The starting design was a 125-residue nanobody that sat across a patch of helices and loops on a bacterial acyl carrier protein. All structures and binding effects described here were predicted by computation, and none was measured in a laboratory.

Target sequence: MSDLKYELKKLIIEECEKDCKIEDIKDDEPLFGPDSVLELDSMDALQISMAIHKKYGLKTTDSKELRKIMESINTMEEYLRNNA

Starting design: QVQLQESGGGLVQPGGSLRLSCAASGFPISIFNMSWVRQAPGEGREWVSYIIVLLDLTYYADSVKGRFTIARDNVKNTLYLLMDSLKSDDTAVYYCARKVRSGGGYTGVDGADVWGQGTQVTVSS

The predicted pose of the binder on its target:
Amino acid sequence: MSDLKYELKKLIIEECEKDCKIEDIKDDEPLFGPDSVLELDSMDALQISMAIHKKYGLKTTDSKELRKIMESINTMEEYLRNNA
Amino acid sequence: QVQLQESGGGLVQPGGSLRLSCAASGFPISIFNMSWVRQAPGEGREWVSYIIVLLDLTYYADSVKGRFTIARDNVKNTLYLLMDSLKSDDTAVYYCARKVRSGGGYTGVDGADVWGQGTQVTVSS
């Protein structure tokens, strides 16, 4: 697992106060919805967006962009590598 | 005070359409998951759809998938359910609900902390 993917999983667990382990989060699984392990919600998405802004300086407020960025760990990593 | 008020129900023929509205007051829907739940006569409540409002991500029960659309208007602070191709087994009281996190996830009827009073939808056979 890349260092960036590890940091993203850690960020999600800590910011959203999840009680799963980093190894329980698959890189290509959905972060939202009934089929996801984390089953993140609107408040979680907001908290993650704020944490990414604080740590990496990237700010995205458009809901369509956030949805695409937050589909999976892989999409979040790609976003950070292309924009940070 | 936190309230949800449904409207738009009525009598419709099979194959018809309705749009339900759920006006929220006392809180912004944009930071919650919101849902529609229905209850047919003599039955328990059945989850219909939910939306992750911030991201406009929508999910549906298999029984309504492809026929119903959940939508939101954050400016009006209102949730919608657009119902097409209605069938007699869609007859129910429809409730909107604000979902909070629960161990059962968002597809169940548990974990709602605010409910509306419901609006009746009747599809004549």

With each chain numbered sequentially rather than by an antibody scheme, the binder's CDR2 residues Ile52, Leu54, Leu55 and Leu57 covered a largely nonpolar surface that included target Phe32, Ala45, Leu46 and Leu66. CDR1 and CDR2 both hydrogen-bonded to target Ser42, while CDR3 reached the target's acidic Glu39, Asp41 and Asp44. All edits were made to the binder, with the starting design initially serving as the current lead.

The first mutant was Asn33Leu+Leu55Glu. Binder Asn33 had touched target Asp41 and hydrogen-bonded to Ser42, while Leu55 had rested against target Phe32, Ala45, Leu66 and Arg67. The mutant came out far behind in the prediction and could not be placed reliably on the target. Leucine cannot make asparagine's side-chain hydrogen bonds, and glutamate is costly to bury among nonpolar groups, so either edit could have been responsible.

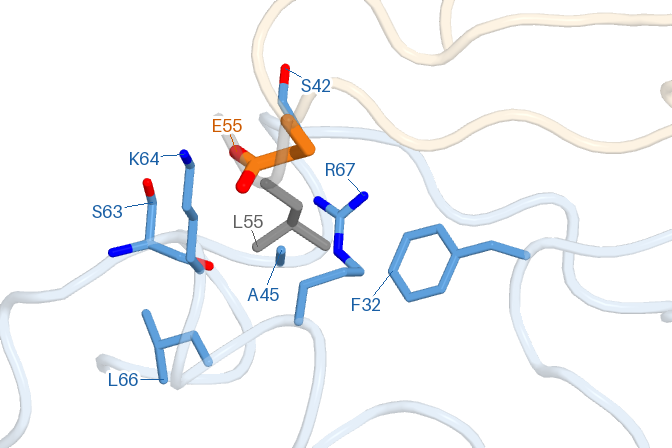
Leu55Glu is shown near target Phe32, Ala45, Leu66 and Arg67, with the old side chain gray, the new one orange and target residues blue. Each close-up shows one of several predicted models, with close polar atoms joined by dashes; some don't hold up in repeat predictions, and the text doesn't count them.

Ile31Leu+Ile52Leu+Leu57Ser changed three aliphatic residues. Ile31 had touched target Met43, Ile52 had met target Phe32 and Ser42, and Leu57 had lain against target Phe32 and Arg67. The prediction put this mutant far behind, with no dependable binding arrangement. Altered branching at 31 or 52, or lost nonpolar surface at 57, may have spoiled the fit.

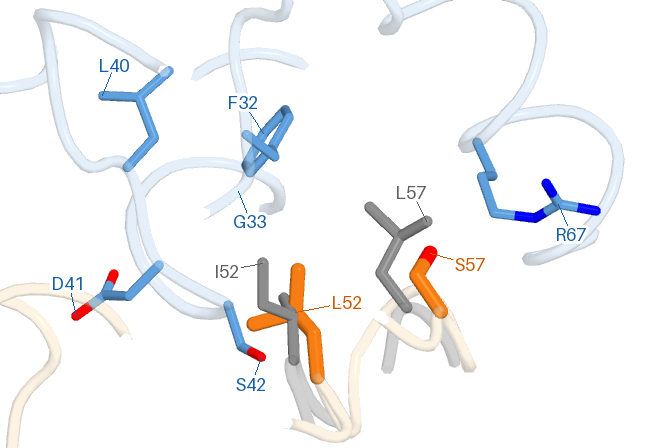
Ile52Leu and Leu57Ser are shown with target Phe32, Ser42 and Arg67.

In Ile31Thr+Phe32Tyr+Leu55Ile, the edits fell on the contact with target Met43, on the binder's own Phe32, which had a backbone hydrogen bond to target Ser42, and on the leucine in the nonpolar patch. This mutant came out behind. Thr31 added a backbone hydrogen bond with target Met43 and Tyr32 kept the existing bond, but Ile55 no longer reached target Ala45. Binder Leu57 and Tyr106 also lost target Phe32 and Glu39, respectively. Looser packing was a plausible cause, though no edit was isolated.

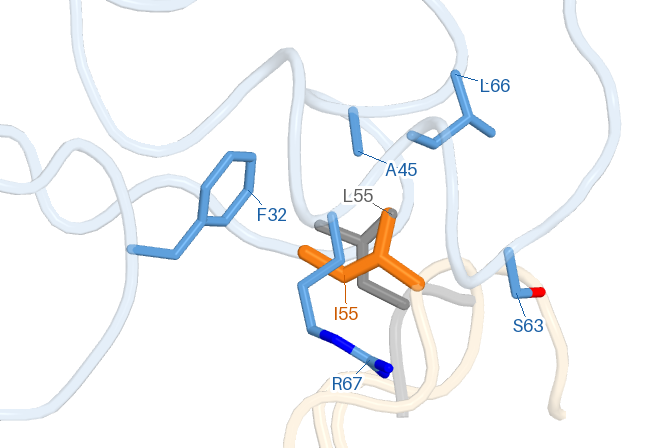
Leu55Ile is shown among target Phe32, Ala45, Leu66 and Arg67.

Ser30Asn altered a CDR1 residue that had only grazed target Ser42. It finished about level with the current lead and was not kept. Asparagine stayed just as peripheral, which probably explained why exchanging one small polar side chain for another mattered so little.

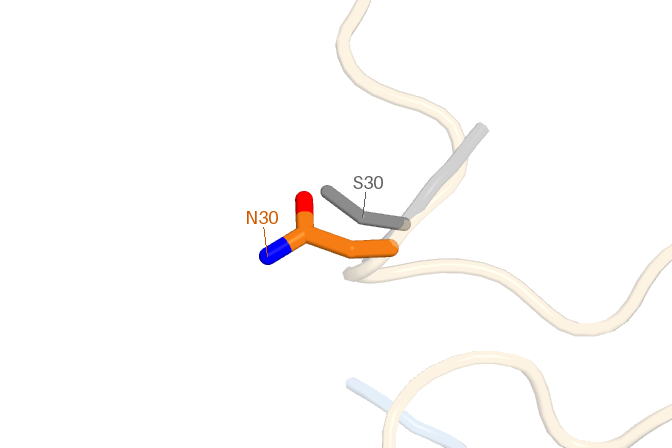
Ser30Asn is shown with no target residue close enough to be drawn.

Leu55Thr changed only the leucine lying against target Phe32, Ala45, Leu66 and Arg67. It fell far behind in the prediction, and its placement was uncertain. Threonine is shorter, polar and branched close to the backbone. Together with the glutamate and isoleucine mutants, this suggested that the site favored both leucine's reach and its nonpolar character.

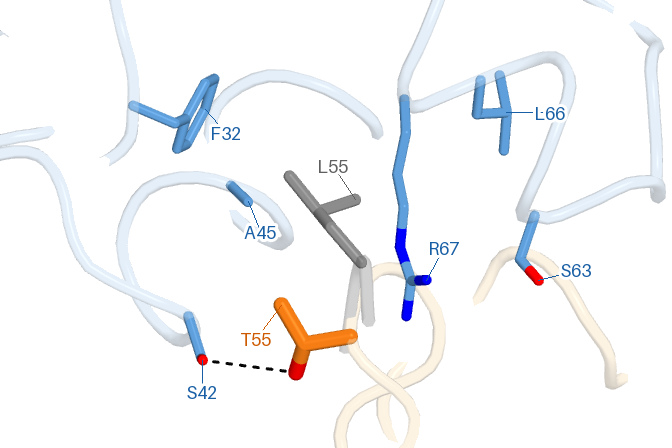
Leu55Thr is shown beside target Phe32, Ala45, Leu66 and Arg67.

Phe32Gln+Tyr106Glu+Thr107Tyr spanned CDR1 and CDR3. Binder Phe32 had made its backbone bond to target Ser42, Tyr106 had leaned on target Glu39, and Thr107 had lacked a steady partner. The combination came out far behind. Gln32 kept the bond, and Tyr107 met target Gly33 and Pro34, hydrogen-bonding to the glycine's backbone. Binder Asn33 gained a bond to target Asp41, but Ile31 lost target Met43 and Glu106 only brushed target Glu39. Added negative charge near an acidic surface, or a CDR1 deprived of aromatic support, may have outweighed the gains.

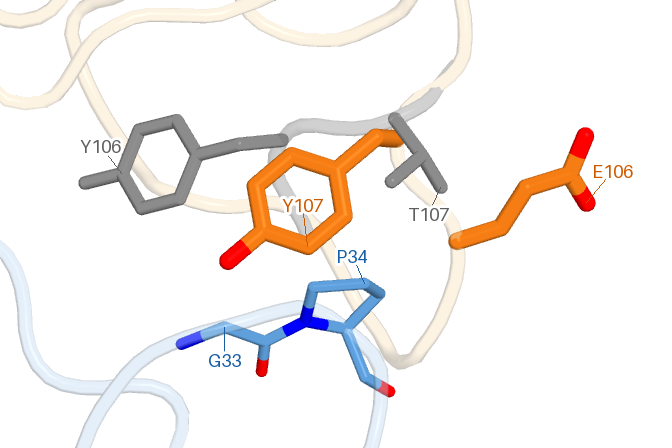
Tyr106Glu and Thr107Tyr are shown near target Gly33 and Pro34, with the old binder laid onto the new pose.

Tyr59Asp replaced a ring that had rested on target Gly33 and Pro34. The prediction left it far behind, without a trustworthy model of the complex. Glycine and proline offer a good surface for an aromatic face, and a short, charged aspartate probably could not cover it.

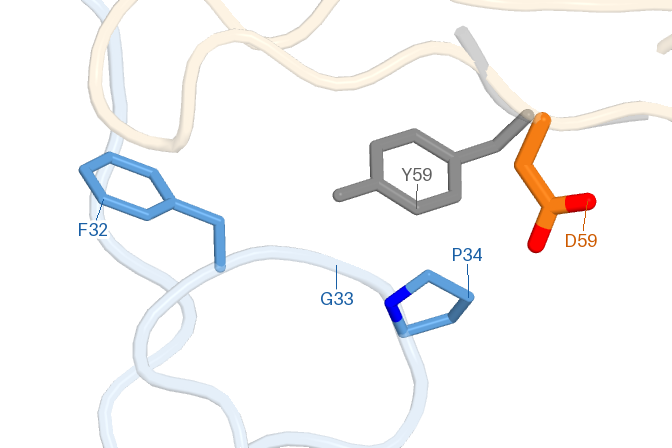
Tyr59Asp is shown near target Phe32, Gly33 and Pro34, with the mutant laid onto the earlier design's pose.

Asn33Asp+Leu57Val+Tyr59Phe edited that ring again, along with the asparagine bonded to target Ser42 and the leucine touching target Phe32 and Arg67. It came out roughly even and was not carried forward. Asp33 kept the bonds to target Ser42 but sat near the like charge of Asp41. Val57 retained only target Arg67, while Phe59 held target Gly33 and Pro34 and added Phe32. Elsewhere, binder Trp47 and Ser102 gained contacts, and binder Ile31, Phe32 and Leu55 lost some. Gains and losses may have cancelled, and the hydroxyl at 59 seemed dispensable in this setting.

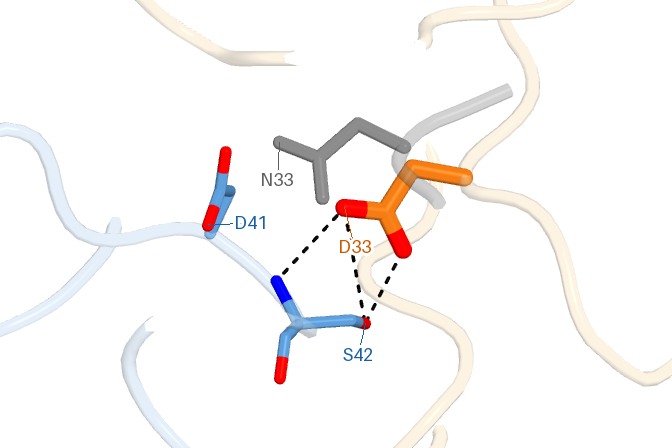
Asn33Asp is shown beside target Asp41 and Ser42.

Ile31Phe put an aromatic ring where isoleucine had touched target Met43. The mutant came out ahead in the prediction and became the current lead. Phe31 kept that contact, formed a backbone-to-backbone hydrogen bond with target Met43 and also reached Leu46. Broader coverage of this nonpolar helix face likely outweighed the loss of a bond from binder Asn33 to target Ser42 and of the contact between binder Leu57 and target Phe32.

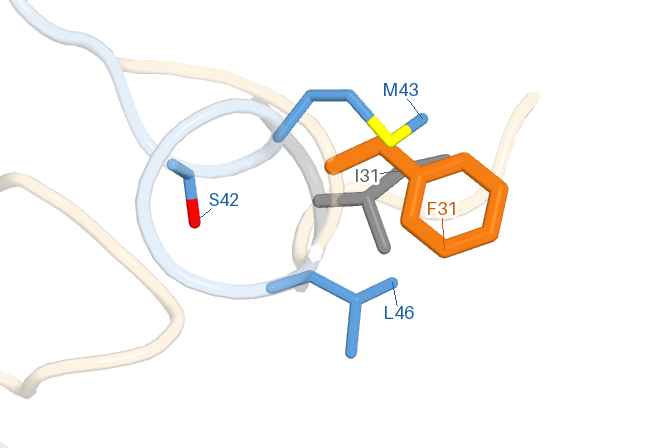
Ile31Phe is shown with target Ser42, Met43 and Leu46.

Arg101His, made on this new lead, replaced an arginine that had lain against target Asp41 and Met43 and formed salt bridges with Asp41 and Asp44. It landed behind. His101 still touched and hydrogen-bonded to target Asp41, but the salt bridges were gone. A shorter, mostly neutral side chain was presumably a poorer match for the paired carboxylates.

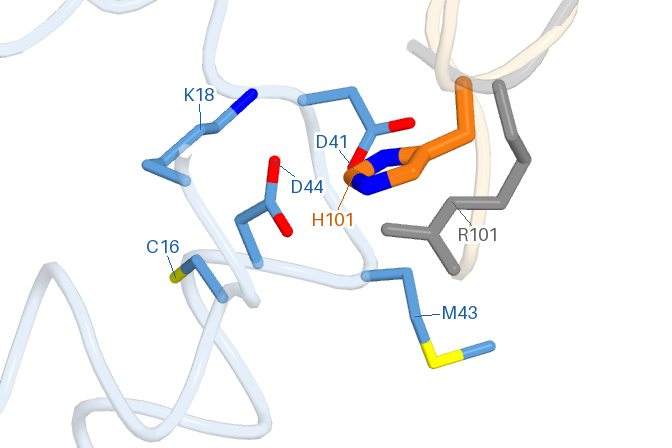
Arg101His is shown near target Asp41, Met43 and Asp44.

Ile52Leu+Asp56Gly combined an edit at the contact with target Phe32 and Ser42 with another at a residue whose backbone had hydrogen-bonded to target Arg67. This pair trailed the current lead by a wide margin, and no reliable complex emerged. Glycine could have made CDR2 too flexible, or leucine could have fitted poorly, but the two effects could not be separated here.

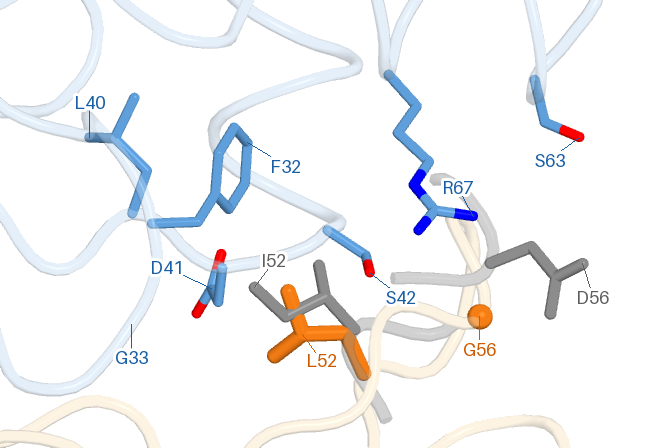
Ile52Leu and Asp56Gly are shown with target Phe32, Ser42 and Arg67.

Asp56Met changed only the aspartate with the backbone bond to target Arg67. It came out far behind, its position on the target unresolved. The contacts did not explain this, since methionine has the same backbone groups. One possibility, also consistent with the glycine mutant, was that the aspartate side chain helped hold the CDR2 turn in shape.

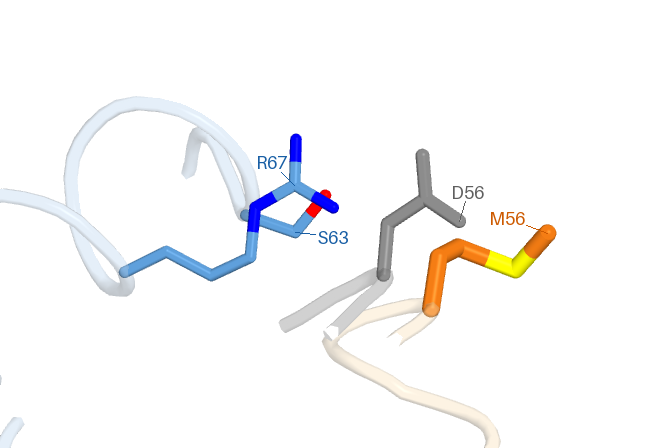
Asp56Met is shown beside target Ser63 and Arg67.

Arg101Tyr placed a ring at the position that had bridged to target Asp41 and Asp44. In the prediction it finished behind the current lead. Tyr101 made only glancing contact with target Asp41. As with histidine, the likely cost was the loss of a positive charge on a side chain long enough to reach both acids.

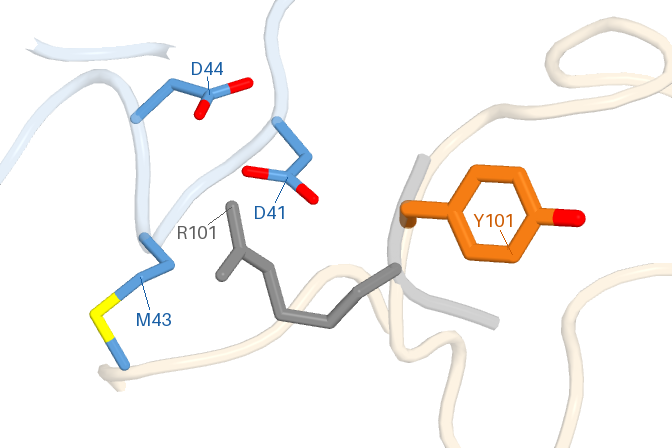
Arg101Tyr is shown with target Asp41, Met43 and Asp44.

Leu54Val+Val100Thr shortened a leucine that had touched target Ser42, Ala45 and Leu46, and changed a CDR3 valine with no steady target contact. The mutant came out ahead and became the current lead, with both edits joining Ile31Phe. Val54 kept the backbone bonds to target Ser42 and Ser63 and still touched Ser42 and Leu46, though not Ala45. Thr100 found no lasting partner, and binder Tyr106 left target Glu39. The contacts offered no clear reason for the gain, and neither edit could be credited alone.

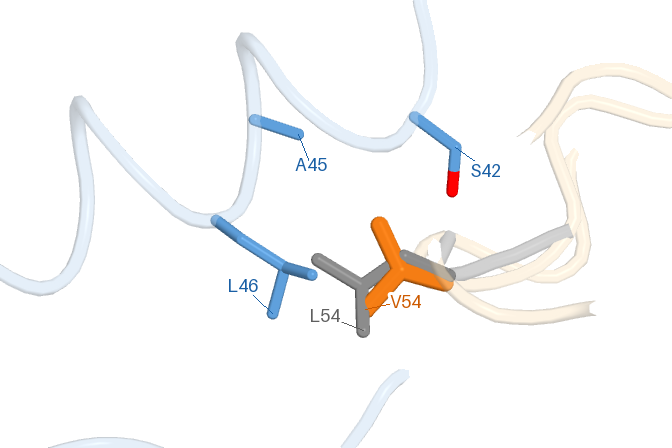
Leu54Val is shown against target Ser42, Ala45 and Leu46.

Ile52Leu was then made by itself, at the residue adjoining target Phe32 and Ser42. The prediction placed it far behind and gave no convincing binding geometry. Because the two side chains are isomers, shape was the likely issue. This edit might also have been enough to account for both earlier mutants that contained it.

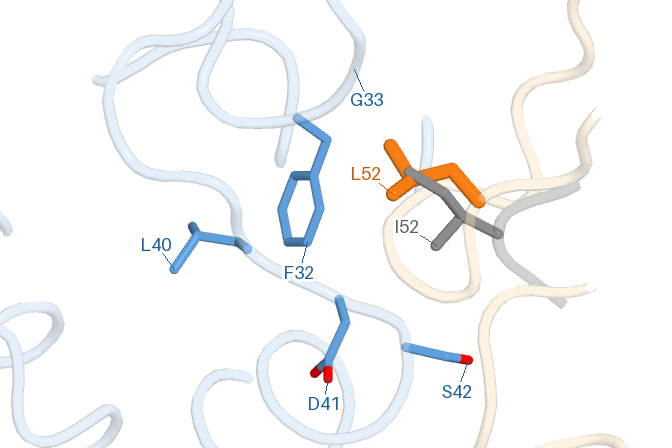
Ile52Leu is shown near target Phe32 and Ser42, with the mutant laid onto the earlier design's pose.

Thr58Lys+Gly104Asn+Tyr106Ser changed a threonine without a steady contact, a glycine that had skimmed target Glu39, and a tyrosine that by then rested on target Gly33 and Pro34. It came out ahead, and all three edits were kept. Lys58 made no regular contact, Asn104 and Ser106 only grazed target Glu39, and binder Tyr50 gained contact with target Pro34. Removing the ring at 106 may have made room for Tyr50, and lysine may have suited the acidic target at a distance, but neither idea was tested separately.

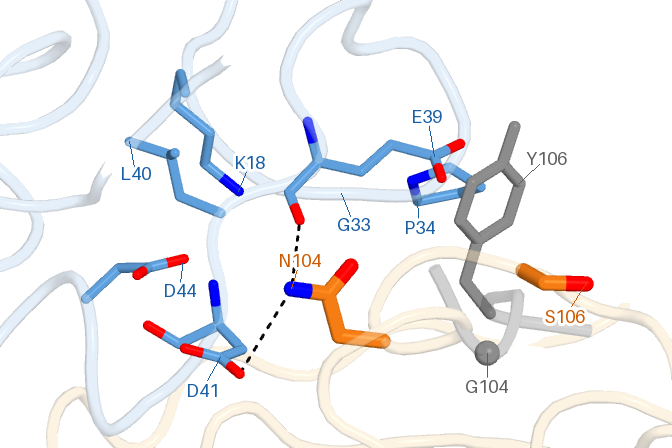
Tyr106Ser and Gly104Asn are shown near target Gly33, Pro34 and Glu39.

That mutant was the best design overall and came out far ahead of the start in the prediction, with a confidently modelled interface. It carried Ile31Phe+Leu54Val+Thr58Lys+Val100Thr+Gly104Asn+Tyr106Ser.

Final design: QVQLQESGGGLVQPGGSLRLSCAASGFPISFFNMSWVRQAPGEGREWVSYIIVVLDLKYYADSVKGRFTIARDNVKNTLYLLMDSLKSDDTAVYYCARKTRSGNGSTGVDGADVWGQGTQVTVSS

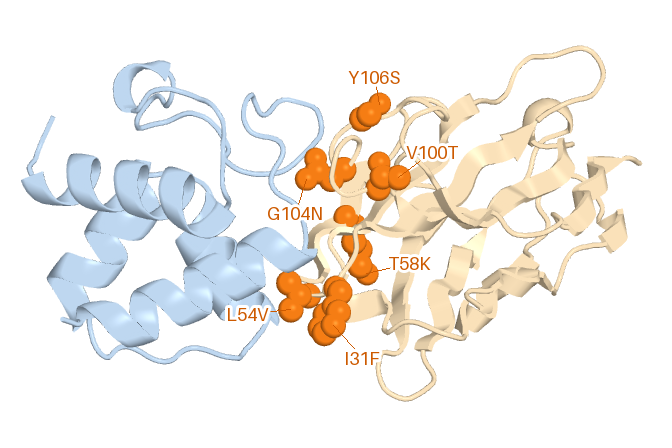
The whole final complex is shown with the target pale blue, the binder pale orange and the side chains that differ from the start as orange spheres.

Taken together, the predictions favored a closely fitted, largely nonpolar CDR2, with Ile52 against target Phe32 and Ser42, Leu55 among target Phe32, Ala45 and Leu66, and Asp56 retained in the turn beside target Arg67. Valine was accommodated at binder position 54, where the backbone bonded to target Ser42 and Ser63. Around this core, they favored phenylalanine at 31 over target Met43 and Leu46, a small hydrogen-bonding side chain at 33 for target Ser42, an aromatic ring at 59 over target Gly33 and Pro34, and arginine at 101 for target Asp41 and Asp44. They argued against leucine at 52, a short polar residue at 55, methionine at 56, aspartate at 59 and loss of the charge at 101. On weaker evidence from combined edits, they also favored a small neutral residue over an acidic one at 106, near target Glu39.